Substitutions in a nanobody designed against 8-oxo-dGTP diphosphatase

The target is 8-oxo-dGTP diphosphatase: MGTIRVVCGVIFNEGRILLCRRKPEKSLGGYWEFPGGKIEVGETEEESLYRELQEELGIRVEIERYFKSVVHDYDGFTIELIAYICRSGQSVCVLTDHDEYQWVDKSELLNWKLAPADVPIANELCFMEQKMREG

The starting nanobody, numbered sequentially along its chain, is: QLQLVESGGGLVQAGGSLRLSCTASGFADVMGWFRQGPGKEREFVASIYSDDGFTYYADSVKGRFTISRDNAKNTLYLQMNSLKSEDTAVYYCAAERISESYLTDDWQYWGKGTRVTVSS

Co-folded model of the target and the binder:
Amino acid sequence: MGTIRVVCGVIFNEGRILLCRRKPEKSLGGYWEFPGGKIEVGETEEESLYRELQEELGIRVEIERYFKSVVHDYDGFTIELIAYICRSGQSVCVLTDHDEYQWVDKSELLNWKLAPADVPIANELCFMEQKMREG
Amino acid sequence: QLQLVESGGGLVQAGGSLRLSCTASGFADVMGWFRQGPGKEREFVASIYSDDGFTYYADSVKGRFTISRDNAKNTLYLQMNSLKSEDTAVYYCAAERISESYLTDDWQYWGKGTRVTVSS
């Protein structure tokens, strides 16, 4: 069993970050996540992210930079979630895999019921300034 | 392997009530009900989470159906009130374990279903 590679966008608008809630009928239904999806054969990480965000939310983003990768080992497989910092001036136009979205203050990210792979990303975003002051 | 066994299906008149049960052989993070009517695709009905008890309902059943679970018995319930002919379907119990949710786009564990027929 190999590694499943997933890309996601940490999408900023006016200092707030986009979280989307997965439809209940989907795997991980009812969990909030940074939107994205699996990388398809022949795609770069950025190409995949642009495609997924257009398909799922109908938005175009500016990808600013790679942020963080999270690797989770499970029985029989590994997931790698690859997060990019993005900006968008658009509101969400459609919802296909999600039934809700919210623009959330960075400091409140961990108050949301996040998918397990998204928690480390949210944690680093939430406490980034605090970590720098302690170091 | 998680095993799910539904019961409580049957014939009921429109406007009536029916309670479905599903016994699981072990723990699941999320349990829910789906249904498949004649000639239709399977659709989501309701779900409930073990950790916080949050529930979700499809719009078509909101206010009429109530999902609940007994964690000590690993048993899921669906109380169906004010039944309509459109509720006629095979009802499936389904479950997820979060650690396995990244393998597929669908829920991982399914019962064989219990038939509900609502007559006019």

All structures and changes in binding described here come from prediction, and none has been measured.

The first candidate carries W107Q, in the nanobody's CDR3 loop, and the predicted effect is negative. In the starting design, Trp107 only brushes the target's Pro24, Glu25 and Lys26. The glutamine variant cannot be placed reliably, so its contacts are unknown, though the broad indole may cover this target loop or support CDR3 in a way that glutamine cannot. The starting design remains the parent sequence.

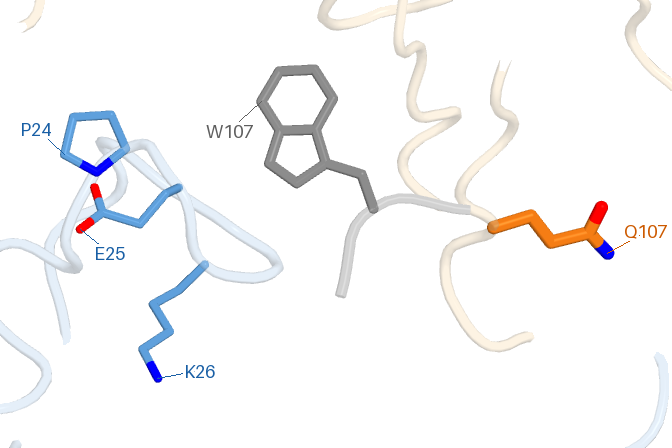
W107Q laid onto the parent's pose near target Pro24, Glu25 and Lys26, with the old side chain gray, the new one orange and the target's residues blue. Here and below, any dashes link polar atoms that lie close in one sampled model; some don't hold up in repeat predictions, and the text doesn't count them.

S99P, also in CDR3, is predicted to boost binding greatly. Ser99 rests against the target's Tyr74 alone, whereas proline lies against both Tyr74 and Phe77. Its nonpolar ring suits these aromatic strand residues and may also stiffen the binder's loop in a useful shape. Elsewhere, binder Tyr102 loses contact with Phe77, and binder Tyr56 trades a hydrogen bond to the target's Gly30 backbone for one to Arg21. Pro99 joins the parent sequence.

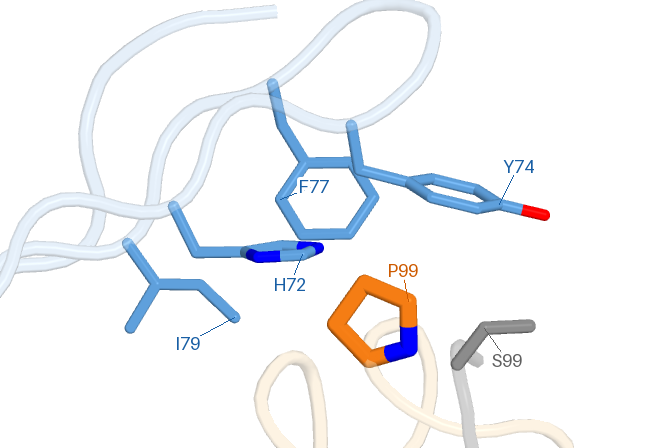
S99P with target His72, Tyr74, Phe77 and Ile79.

With Y102I, further along CDR3, the modelled interface deteriorates sharply. The parent's Tyr102 sits against target Leu28, Ile79 and Ala117 and hydrogen-bonds to the Ala117 backbone. No dependable pose emerges for the variant, but a short, branched isoleucine has no hydroxyl for that bond and probably cannot span the same space. Tyr102 stays.

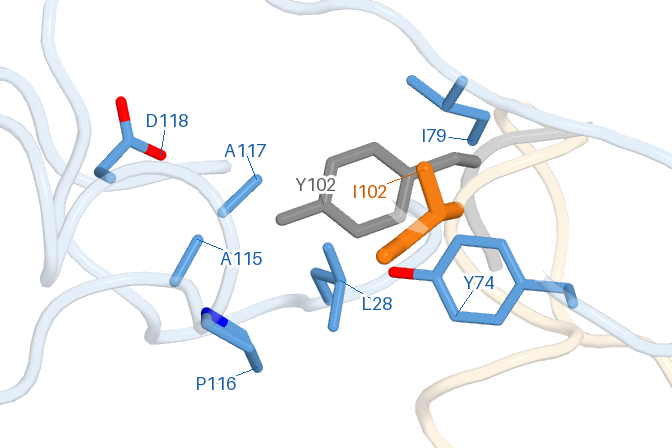
Y102I among target residues including Leu28, Tyr74, Ile79 and Ala117.

Y102L puts leucine at the same position, and the predicted effect is strongly negative. This candidate's placement is also too uncertain to assign contacts. Moving the branch point outward does not rescue an aliphatic side chain, which suggests that hydrophobicity alone is insufficient here. The parent sequence is unchanged.

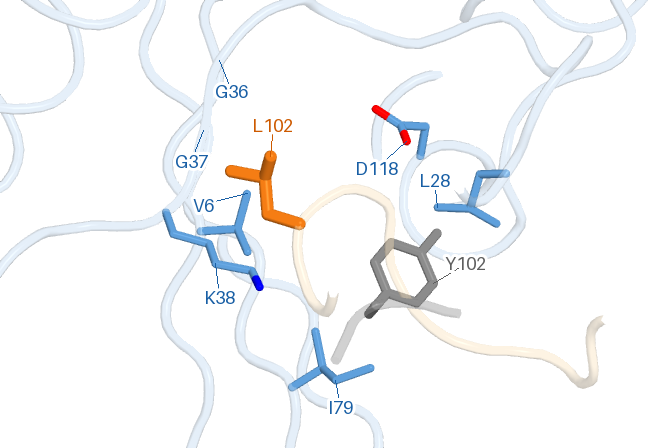
Y102L laid onto the parent's pose, with target residues including Val6, Leu28, Lys38 and Ile79.

The neighboring substitution S101A is predicted to boost binding. Serine and alanine both touch the target's Leu28 and use their backbone to hydrogen-bond to its Ser27, so the contacts do not explain the gain. One possibility is that a methyl group suits the leucine better than a hydroxyl, which is costly to withdraw from water. Ala101 is carried forward alongside Pro99.

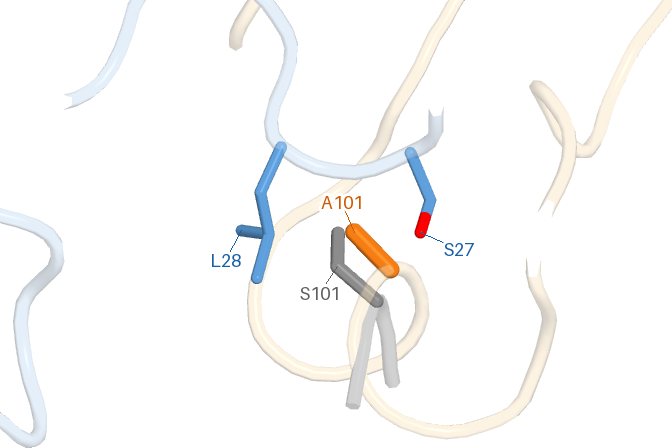
S101A beside target Ser27 and Leu28.

In CDR2, D52Y is predicted to diminish binding. Asp52 forms a salt bridge with the target's Lys113, which the tyrosine merely grazes. Binder Phe54 now leans on that lysine, but the added packing apparently does not repay the loss of the charge pair. The parent sequence keeps Asp52.

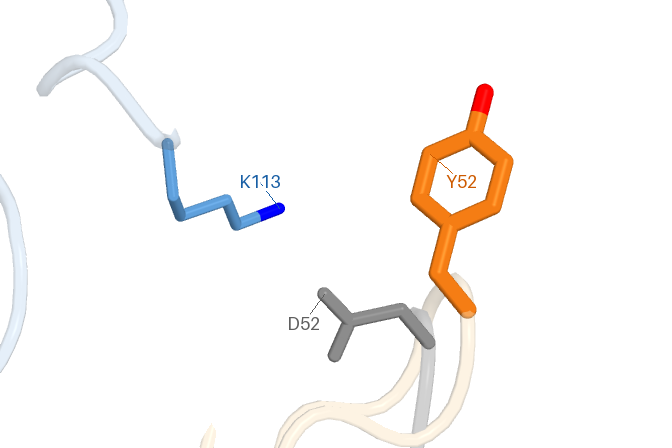
D52Y next to target Lys113.

The next candidate carries W107Y in CDR3, and the modelled interface deteriorates. In the current parent's model, Trp107 hydrogen-bonds to the target backbone at Pro24 and Lys26. Tyrosine keeps the bond to Pro24 and lies against Glu25 and Lys26, but loses the bond to Lys26. Together with the glutamine result, this suggests that the indole's size and shape matter beyond simply offering a ring or a hydrogen-bond donor. Trp107 is retained.

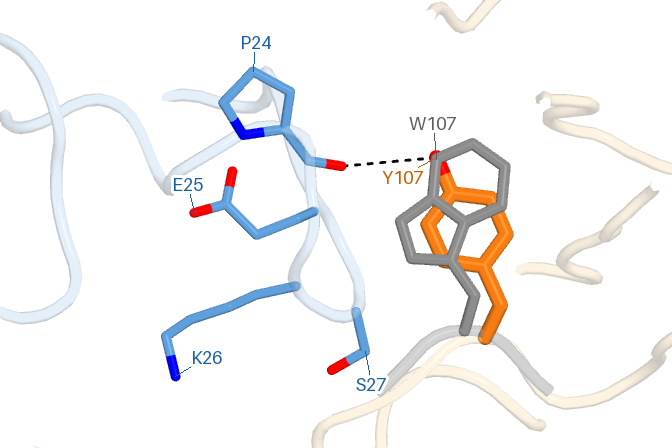
W107Y along target Pro24, Glu25, Lys26 and Ser27.

D105A removes a charge from CDR3 and leaves predicted binding essentially unchanged. Residue 105 meets the target's Ser27 through a hydrogen bond between the two backbones, which alanine preserves. The carboxylate therefore seems to contribute little. With no clear gain, the parent sequence keeps Asp105.

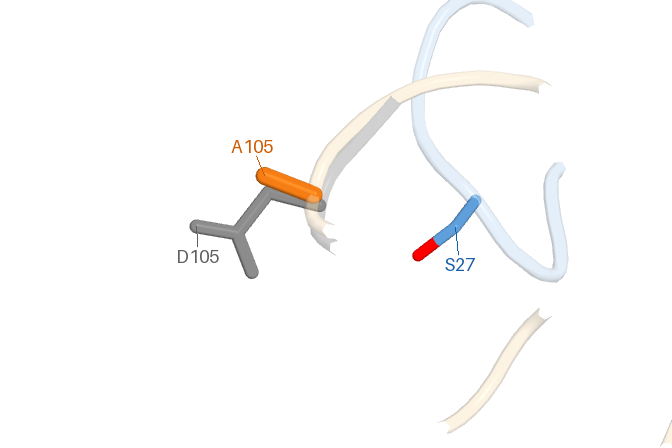
D105A beside target Ser27.

For D52Q, back in CDR2, the predicted effect is negative. The salt bridge to target Lys113 disappears, and glutamine finds no lasting contact with the target. A neutral amide, although polar, appears to be a poor stand-in for a negative charge opposite this lysine. The substitution is dropped.

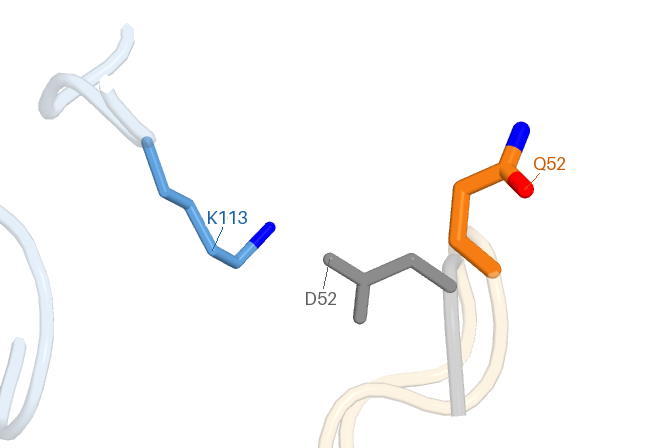
D52Q with target Lys113.

P99T, in CDR3, is predicted to diminish binding severely. Where proline fits against target Tyr74 and Phe77, threonine only skims Tyr74. A new hydrogen bond from binder Glu96 to target Ser27 does not make up the difference. The likely costs are the lost packing on the aromatic pair and the loss of proline's restraint on the backbone. Pro99 remains in place.

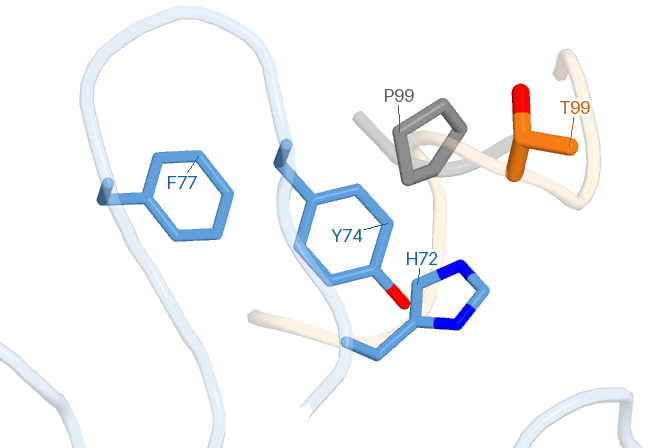
P99T near target His72, Tyr74 and Phe77.

D106E lengthens an acidic CDR3 side chain, and the predicted effect is neutral. Asp106 has only glancing contact with target Glu25 and Ser27, and glutamate has similarly faint contact with Ser27 alone. The position looks peripheral enough to tolerate an extra methylene without profiting from it. The parent sequence stands.

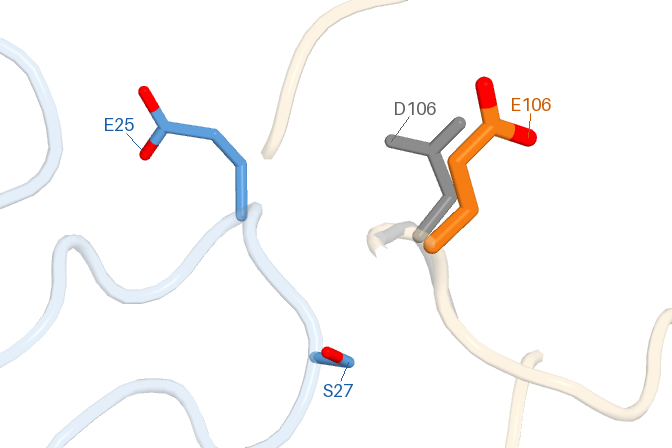
D106E near target Glu25 and Ser27.

With Y56I, at the far edge of CDR2, the modelled interface improves. Tyr56 hydrogen-bonds to target Arg21 and lies against Arg21 and Gly30. Isoleucine gives up these contacts and settles against the target's Pro24, while binder Val30 gains contact with target Tyr31. A compact hydrophobic side chain is a reasonable match for the proline ring, and it may let the nanobody seat itself well enough to outweigh a lost hydrogen bond. Ile56 enters the parent sequence, joining Pro99 and Ala101.

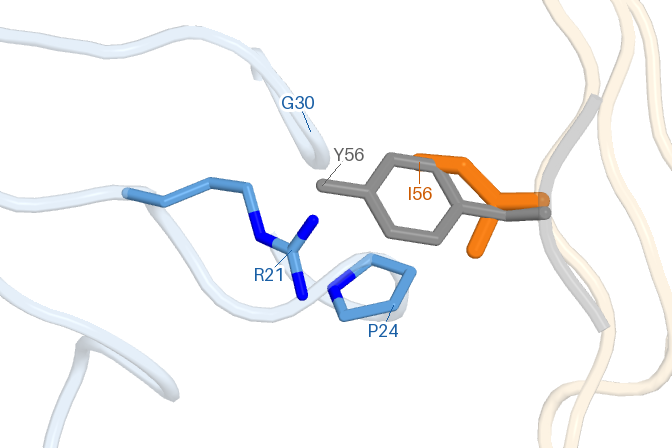
Y56I with target Arg21, Pro24 and Gly30.

Y102F removes a single hydroxyl from CDR3, and the predicted effect is large and negative. Phenylalanine still meets target Ile79 and Ala117, and its backbone forms a hydrogen bond to target Lys38, but the bond to the Ala117 backbone and the contact with Leu28 are gone. Other contacts shift too: binder Phe54 and Trp107 gain packing on target Lys113 and Glu25, respectively, while binder Val30 leaves target Tyr31. Since the ring is preserved, the result points to the hydroxyl, which probably anchors the side chain and which isoleucine and leucine also lack. Tyr102 is kept.

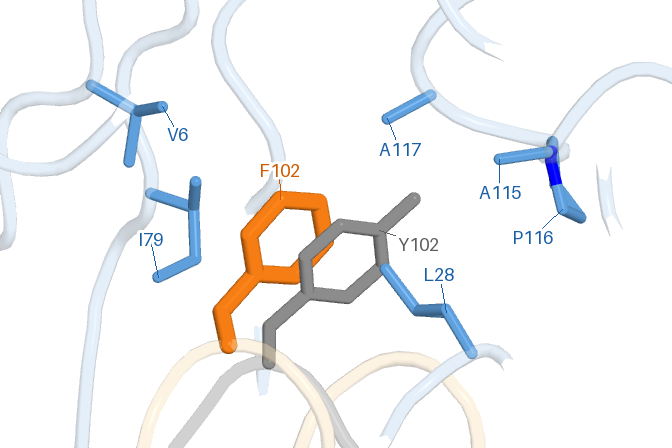
Y102F among target residues including Val6, Leu28, Ile79 and Ala117.

D52K reverses a charge in CDR2 and is predicted to diminish binding. Lys52 cannot replace the salt bridge to target Lys113 and makes no persistent target contact, although binder Trp107 gains packing on target Lys26. Repulsion between the lysines at 52 and 113 may contribute, but neutral tyrosine and glutamine also fare worse than aspartate, so the missing salt bridge is the simplest shared explanation. Asp52 stays.

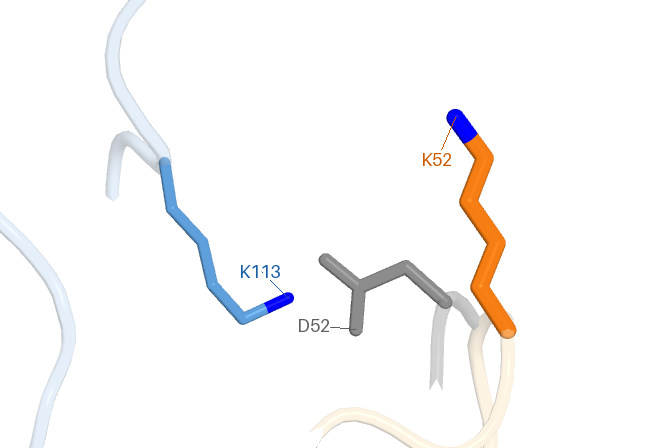
D52K beside target Lys113.

P99S restores the starting residue at this CDR3 position, and the modelled interface deteriorates. Serine holds on to target Tyr74 but loses Phe77. Binder Tyr102 picks up contact with Tyr74, and binder Val30 loses its contact with target Tyr31. The penalty is less pronounced than the earlier gain from proline, but it supports the same preference with Ile56 and Ala101 now present. The parent sequence retains Pro99.

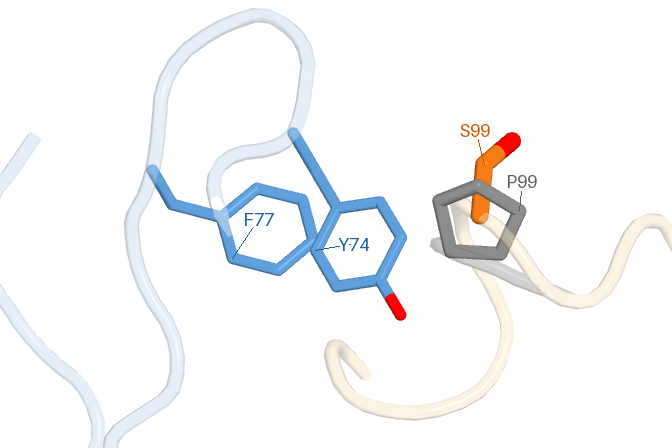
P99S with target Tyr74 and Phe77.

The best design overall combines Y56I, S99P and S101A. Its interface is modelled with confidence, and it is predicted to bind far better than the starting nanobody. Its sequence is: QLQLVESGGGLVQAGGSLRLSCTASGFADVMGWFRQGPGKEREFVASIYSDDGFTIYADSVKGRFTISRDNAKNTLYLQMNSLKSEDTAVYYCAAERIPEAYLTDDWQYWGKGTRVTVSS

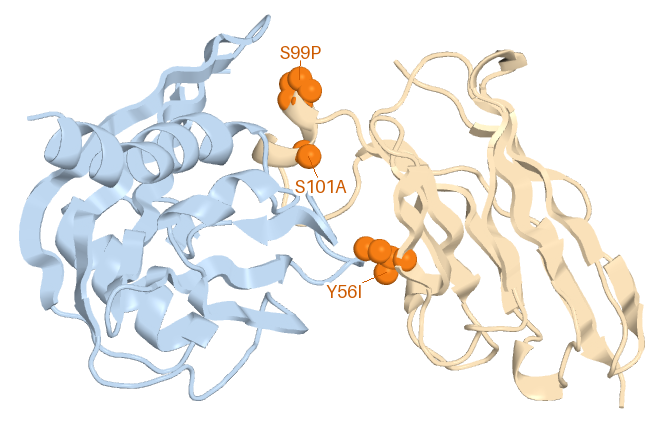
The whole final complex, with the target pale blue, the binder pale orange and the side chains changed by Y56I, S99P and S101A as orange spheres.

Against this target, the predictions favor above all a tyrosine at binder position 102 and a proline at 99. Tyr102 combines packing on target Leu28 and Ile79 with a hydrogen bond to the Ala117 backbone, and Pro99 presents a rigid, nonpolar ring to target Tyr74 and Phe77. They also favor alanine at 101 beside target Leu28, isoleucine at 56 against target Pro24, aspartate at 52 opposite target Lys113, and tryptophan at 107 along the target backbone at Pro24 and Lys26.

Several other binder residues contribute contacts but remain untested. Phe34 and Phe44 cover the target's loop around Glu25, Tyr49 and Ile98 meet its Tyr31, Asp51 also pairs with its Lys113, and Glu96 hydrogen-bonds to its Leu28 backbone. Binder positions 105 and 106 each tolerate the one substitution tried. The changes that the predictions disfavor are phenylalanine or an aliphatic residue at 102, serine or threonine at 99, a neutral or positive side chain at 52, and glutamine or tyrosine in place of the indole at 107.